Editing a minibinder against an HxlR-type helix-turn-helix protein

The target is an HTH hxlR-type domain-containing protein from Actinomycetes.

Target sequence: MSQDSGPTNLGGPRVCPIADALTVVGERWSLLVLRELDFGVHRFSDIQVNTGAPRETLALRLKRLEDAGLIERRQYSARPPRAEYHLTESGRDIAPVLAALRRWGERHVAPVG

Starting binder sequence: EYDSFFTQDAREAFEQLEEAKQESPREYLESLADLLELLRDEIRDAARVGDERLRRKIARYYRRYAREYARAARQ

The two are predicted to dock like this:
């Protein structure tokens, strides 16, 4: 078993798929953006209202999620140019993770105001 | 400046405007109208989220291009 790709890395941090996933979805608003897209909310301003993310932060999160292949930007008007964001097949696979996180939060974390 | 506070839609509209400027006066005027429509939406969106600083920034761009539209329409 290669020590470079195994579940334990002698002398360094553990290599694991959870750590890999967190490089993409581990920031606060990233999963909330995915939640909104899963709910069918596709326009930048609507996502911003529903998540409360600062505008520049939301733009960075959308770019990062797009670069990672979890979402895509679809233009629906050319004049003027207007686009929406949609989950890819890979992005839709986050739904069970969101469900698990929701159940965990409901059980273990007091509501935040 | 078209940097981080404009949406990608708005940045594309600015790109279309620059291209249209090299095409014809009619295309330029039509692209200005498109940009103004989009900036109007951006102003309303900034108001929805309560970002008054952003709203004022975008409104300055709107007024600048509205004056340009009026100038171009007189040609």
């Amino acid at each position: 078993m290669s020590q470079d790709s195994g579940p334990t890395n002698l002398g360094g941090p553990r290599v694991c798929p959870i750590a890999d996933a967190l490089t993409v979805v581990g920031e606060r608003w990233s999963l909330l953006v995915l939640r909104e897209l899963d709910f069918g909310v596709h326009r930048f301003s609507d996502i911003q209202v529903n998540t409360g993310a600062p505008r520049e932060t939301l733009a960075l999160r959308l770019k990062r999620l797009e670069d990672a292949g979890l979402i895509e930007r679809r233009q629906y008007s050319a004049r003027p140019p207007r686009a929406e964001y949609h989950l890819t097949e890979s992005g839709r696979d986050i739904a069970p993770v969101l469900a698990a996180l929701r159940r965990w939060g409901e059980r273990h974390v007091a509501p935040v105001g | 400046e078209y940097d981080s506070f404009f949406t990608q839609d708005a940045r594309e509209a600015f790109e279309q405007l620059e291209e249209a400027k090299q095409e014809s006066p009619r295309e330029y005027l039509e692209s200005l109208a498109d940009l103004l429509e989009l900036l109007r939406d951006e102003i309303r969106d900034a108001a929805r989220v309560g970002d008054e600083r952003l709203r004022r920034k975008i409104a300055r761009y709107y007024r600048r291009y509205a004056r340009e539209y009026a100038r171009a329409a007189r040609q």

All structures and binding effects described here are computed predictions, not experimental measurements.

1. In the binder's first helix, Gln8 rests against target Arg73, and Ala13 against target Pro81. How does Q8H/A13K change binding? Result: It sharply erodes predicted binding, and the starting design remains the running best. The variant cannot be placed reliably on the target. A long, positive lysine may fit poorly beside an arginine-flanked loop, but either edit could be responsible.

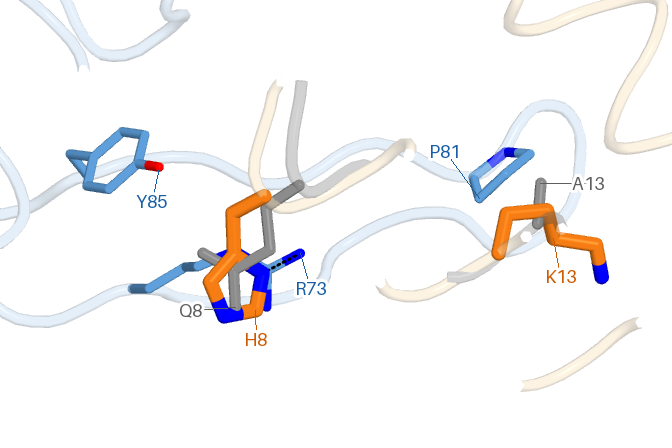
Q8H/A13K with target Arg73, Pro81 and Tyr85, showing old side chains in gray, new ones in orange and target residues in blue. The close-ups each come from a single predicted structure, whose polar contacts are dashed; the text counts only contacts that most of the models share.

2. On the same helix, Asp9 forms a salt bridge with target Arg73, touches Pro81 and Arg82, and hydrogen-bonds to the Ala83 backbone. Binder Gln16 meets target Pro81 and hydrogen-bonds to the Ala78 backbone. Which way does binding move with D9N/Q16W? Result: Upward: predicted binding improves, and both edits are kept. Asn9 holds Arg73 through a hydrogen bond and retains Arg82 and Ala83, while Trp16 lies against Pro81. Binder Glu30 gains a salt bridge to target Arg79, though some other contacts lapse. An aromatic ring against proline plausibly helps, but this variant cannot divide the credit.

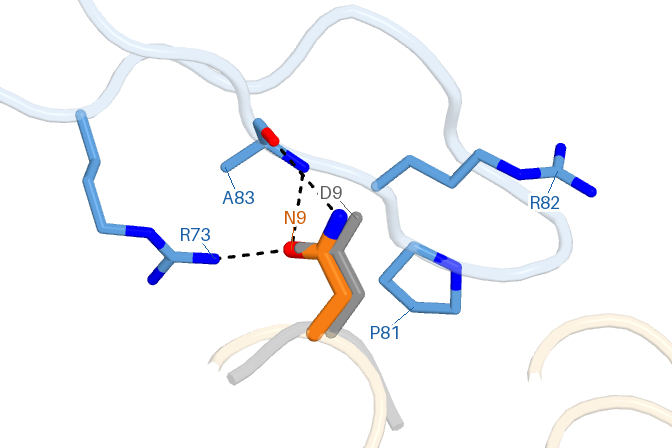
D9N with target Arg73, Pro81, Arg82 and Ala83.

3. Phe5, in the binder's opening loop, hydrogen-bonds through its backbone to target Arg55. Does F5Y reduce the binder's hold? Result: Yes, the modelled hold is reduced, so Phe5 stays. Tyrosine makes the same backbone bond, and the contacts do not explain the cost of its added hydroxyl.

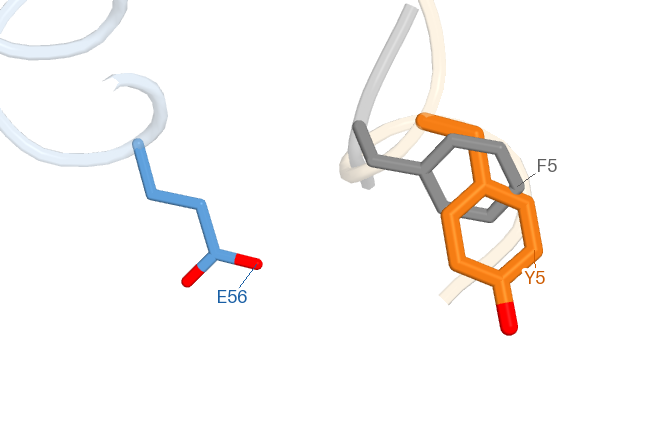
F5Y with target Glu56.

4. In the binder's second helix, Glu37 touches target Pro80 and pairs with Arg82, while binder Arg48 hydrogen-bonds to target Ser45 and pairs with Asp46. What does E37R/R48D do to binding? Result: It severely weakens predicted binding, and neither edit is kept. No dependable bound arrangement emerges. Each edit turns a salt bridge into a meeting of like charges, so repulsion is a likely cause.

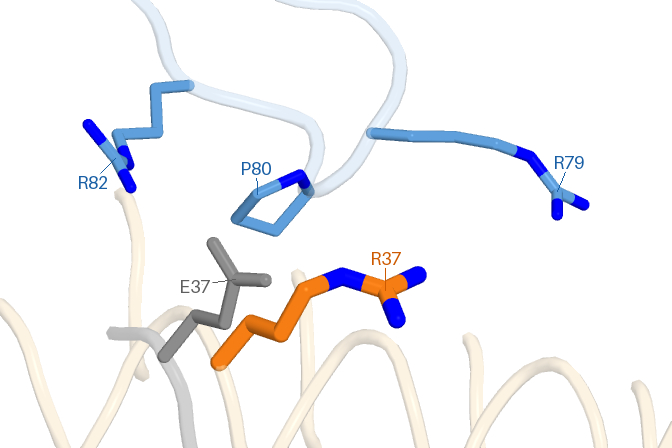
E37R with target Arg79, Pro80 and Arg82.

5. Binder Asn9 contacts target Arg73, Arg82 and Ala83, and binder Val49, on the second helix, leans on target Gln48. In which direction does N9R/V49A take binding? Result: Steeply downward in the prediction, so the running best stands. The binder's placement becomes uncertain. Arginine probably crowds and repels the target's arginines, and alanine offers less packing surface, but their effects cannot be separated.

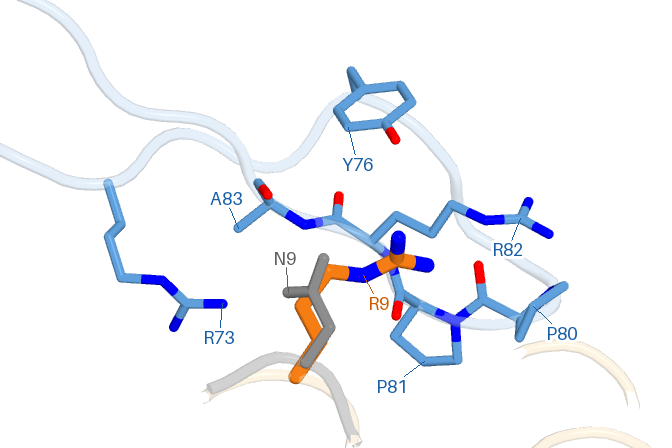
N9R, laid onto the earlier design's pose, with target Arg73, Tyr76, Pro80, Pro81, Arg82 and Ala83.

6. Asp41, in the binder's second helix, forms a salt bridge with target Arg82. Does D41E loosen the hold? Result: Yes, the predicted hold is looser, and Asp41 stays. Glutamate still makes the bridge, so charge does not explain the loss. The shorter aspartate may simply suit the spacing better.

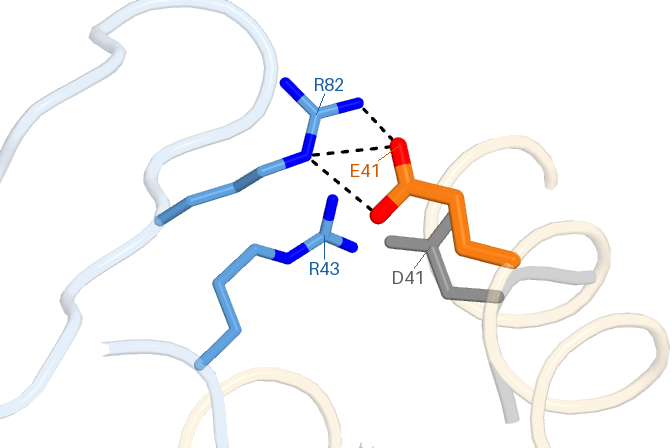
D41E with target Arg43 and Arg82.

7. Binder Ser31, also in the second helix, has no lasting contact with the target. How does S31G affect binding? Result: It leaves predicted binding about as is, and the edit is not adopted. Glycine makes no steady contact either. Binder Trp16 loses touch with target Pro81, apparently at little cost.

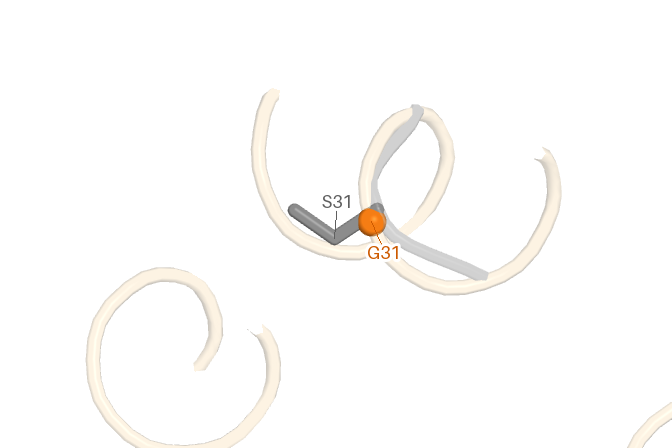
S31G, with no target residue near enough to be drawn.

8. Thr7, just before the binder's first helix, sits against target Phe44. Which way does T7V move binding? Result: Downward: computed binding deteriorates greatly, so Thr7 stays. Valine touches both Phe44 and Arg55 of the target, and binder Trp16 gains target Arg79 and Pro80. However, binder Glu37 loses target Pro80 and its bridge to Arg82. Replacing a hydroxyl with a methyl may alter how the loop seats the rest of the binder.

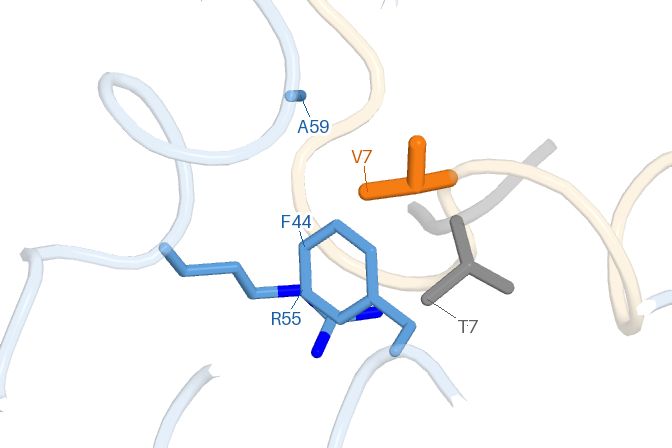
T7V with target Phe44, Arg55 and Ala59.

9. Ala20, in the binder's first helix, makes no consistent target contact. Does A20Q weaken the hold? Result: No, the predicted hold becomes firmer, and the edit joins the running best. Gln20 only grazes target Arg79, but binder Trp16 now reaches Arg79 and Pro80, and binder Ala13 also meets Pro80. Some contacts drop away, including binder Glu30's bridge to Arg79. The benefit may be indirect, through a closer fit of the helix against this target loop.

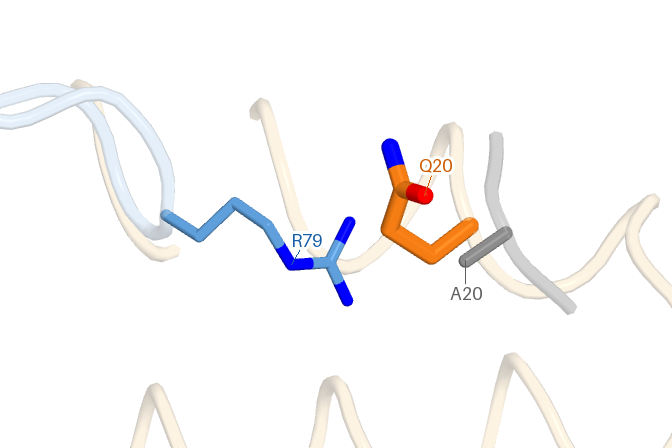
A20Q with target Arg79, the old binder laid onto the new pose.

10. Leu38, in the binder's second helix, lies against target Pro80 and Arg82. What effect does L38F have? Result: It boosts predicted binding and is carried forward. Phe38 keeps the same partners, while binder Arg48 and Val49 gain contacts with target Ser45. A flat aromatic ring probably fits the proline ring and the arginine side chain better than branched leucine does.

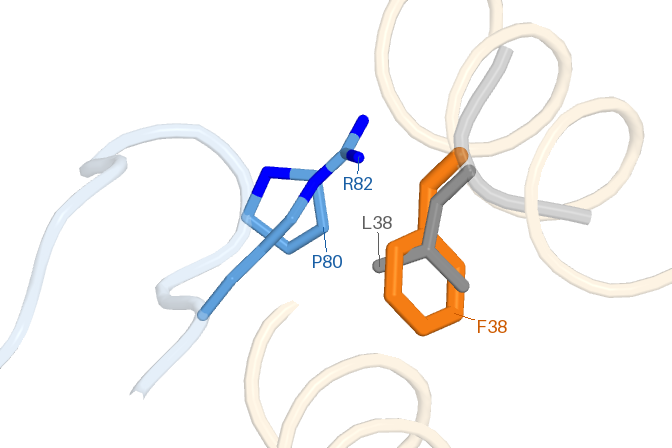
L38F with target Pro80 and Arg82.

11. One helical turn earlier, binder Asp34 lies along target Arg79 and forms a salt bridge with it. Does D34E send binding up or down? Result: Predicted binding shows no clear change, and Asp34 stays. Glutamate preserves both interactions. This site seems to accommodate a longer acid more readily than position 41 does.

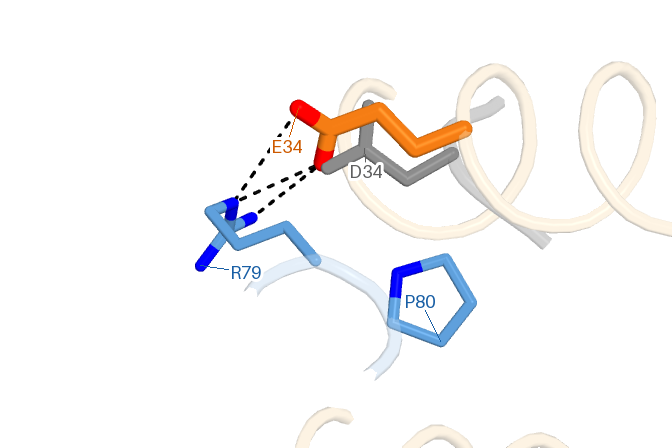
D34E with target Arg79 and Pro80.

12. Binder Phe38 presses against target Pro80 and Arg82. Does F38I reduce the hold? Result: Yes, the modelled hold is greatly reduced, and Phe38 is retained. Isoleucine touches the same pair, but packing is lost between binder Phe5, Ala13 and Trp16 and target Arg55, Pro80 and Arg79, respectively. New contacts from binder Glu30 and Asp34 do not compensate. Shape at position 38 appears to influence how the wider interface fits.

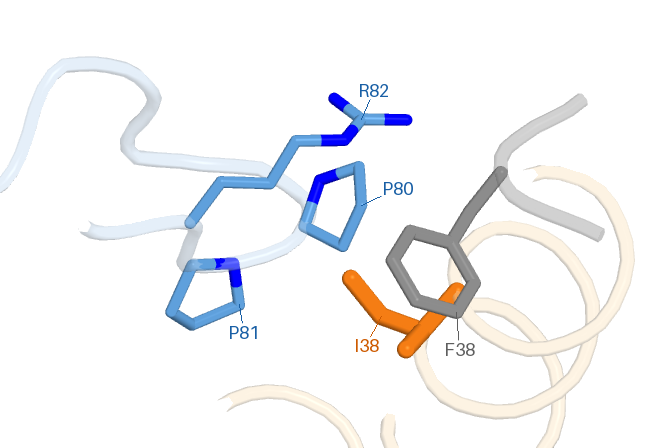
F38I with target Pro80, Pro81 and Arg82.

13. While binder Phe38 meets target Pro80 and Arg82, binder Val49 nestles against the target's Ser45, Gln48 and Val49. How does F38M/V49I alter binding? Result: It erodes predicted binding, and both edits are dropped. Met38 keeps both partners, but Ile49 misses target Val49. Binder Asp51 loses a salt bridge to target Arg55, while binder Asn9 adds packing with target Ala83. The missing ring, the extra bulk at position 49, or both could be to blame.

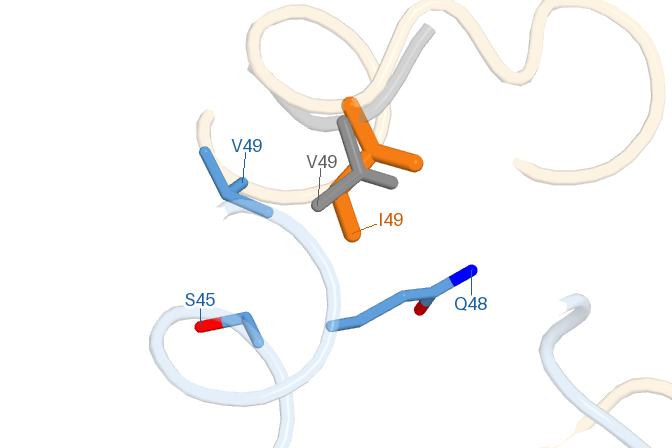
V49I with target Ser45, Gln48 and Val49.

14. Binder Ala13 touches target Pro80, and Leu54, in the binder's third helix, touches target Arg55. In which direction does A13L/L54M move binding? Result: Far downward in the prediction, leaving the running best unchanged. Both new residues keep those partners, but the binder shifts. Its Phe5 and Gln8 lose target Arg55 and Arg73, while its Tyr2 finds target Ala59 and Lys63 and its Glu27 pairs with Arg79. Leucine may be too large for alanine's space, although L54M could also contribute.

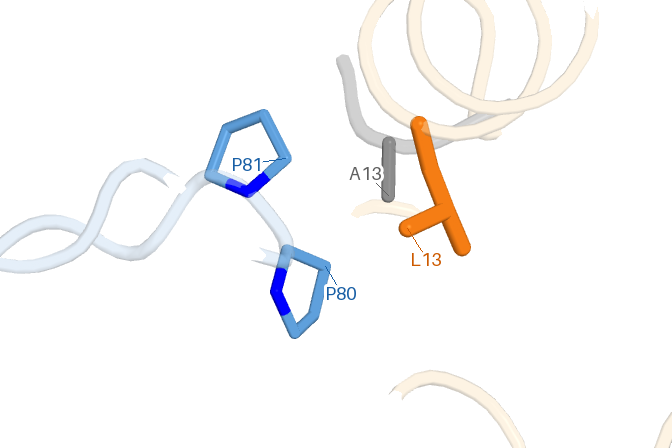
A13L with target Pro80 and Pro81.

15. Binder Trp16 spans target Arg79, Pro80 and Pro81. Does W16I loosen the hold? Result: Yes, the expected hold is far weaker, so Trp16 stays. No trustworthy complex is predicted. Compact, branched isoleucine presumably cannot cover the loop as tryptophan's broad rings do, which suggests that hydrophobicity alone is insufficient.

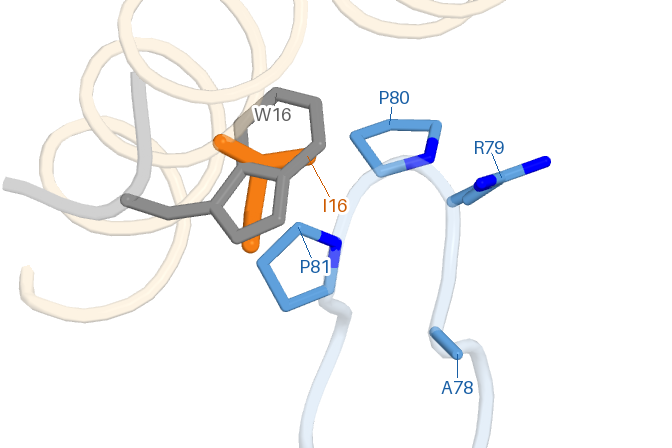
W16I with target Ala78, Arg79, Pro80 and Pro81.

16. W16Q restores the starting glutamine where binder Trp16 covers that same target loop. What does it do to binding? Result: It strongly erodes predicted binding and is not kept. The variant has no well-defined position on the target. Because Asn9 is unchanged, this supports a contribution from tryptophan itself, probably through ring packing. The starting design does dock with Gln16, so the cost may depend on the other edits present.

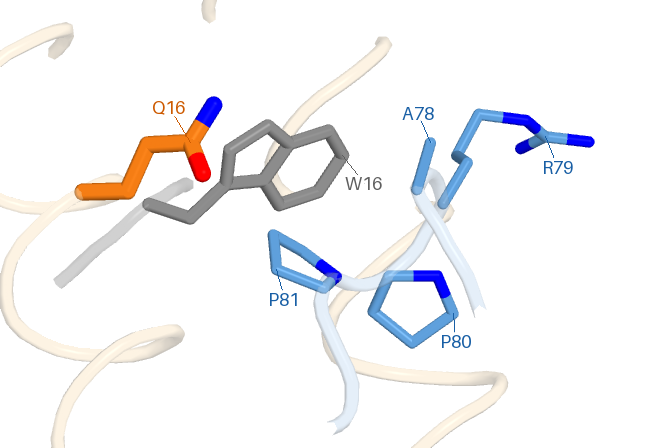
W16Q with target Ala78, Arg79, Pro80 and Pro81.

The best design overall carries D9N/Q16W/A20Q/L38F. Its interface is modelled with confidence, and it is predicted to bind far better than the start.

Final binder sequence: EYDSFFTQNAREAFEWLEEQKQESPREYLESLADLLEFLRDEIRDAARVGDERLRRKIARYYRRYAREYARAARQ

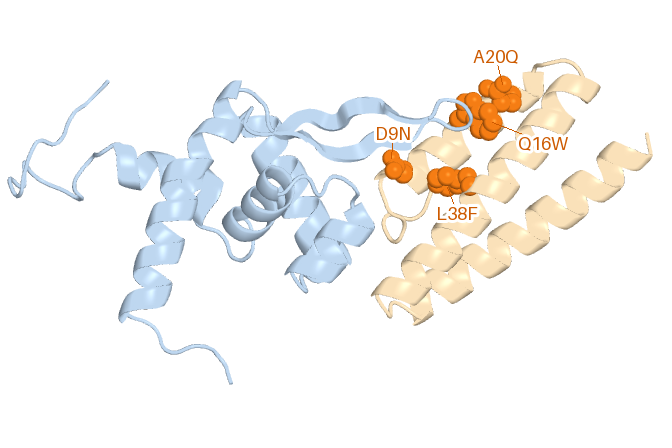
The final complex, with the target in pale blue, the binder in pale orange and side chains that differ from the start as orange spheres.

The predictions favor aromatic side chains against the target's Arg79 to Arg82 stretch: tryptophan at binder position 16 and phenylalanine at 38, with a small alanine at 13. Glutamine is preferred to alanine at 20, on the edge of this patch.

Around it, the favored binder offers polar partners to the target's arginines: Asn9 and Glu12 for Arg73, either acid at 34 for Arg79, the short Asp41 for Arg82, and Asp51 for Arg55. Binder Arg48 pairs with target Asp46, binder Val49 fits against the same target helix, and binder Phe5, Thr7 and Leu54 cover target Arg55 and Phe44.

The predictions argue against removing either aromatic side chain, lengthening Asp41, or placing tyrosine at 5 or valine at 7. On the less certain evidence of paired edits, they also discourage positive charge at 9, 13 or 37, an acid at 48, and added bulk at 13.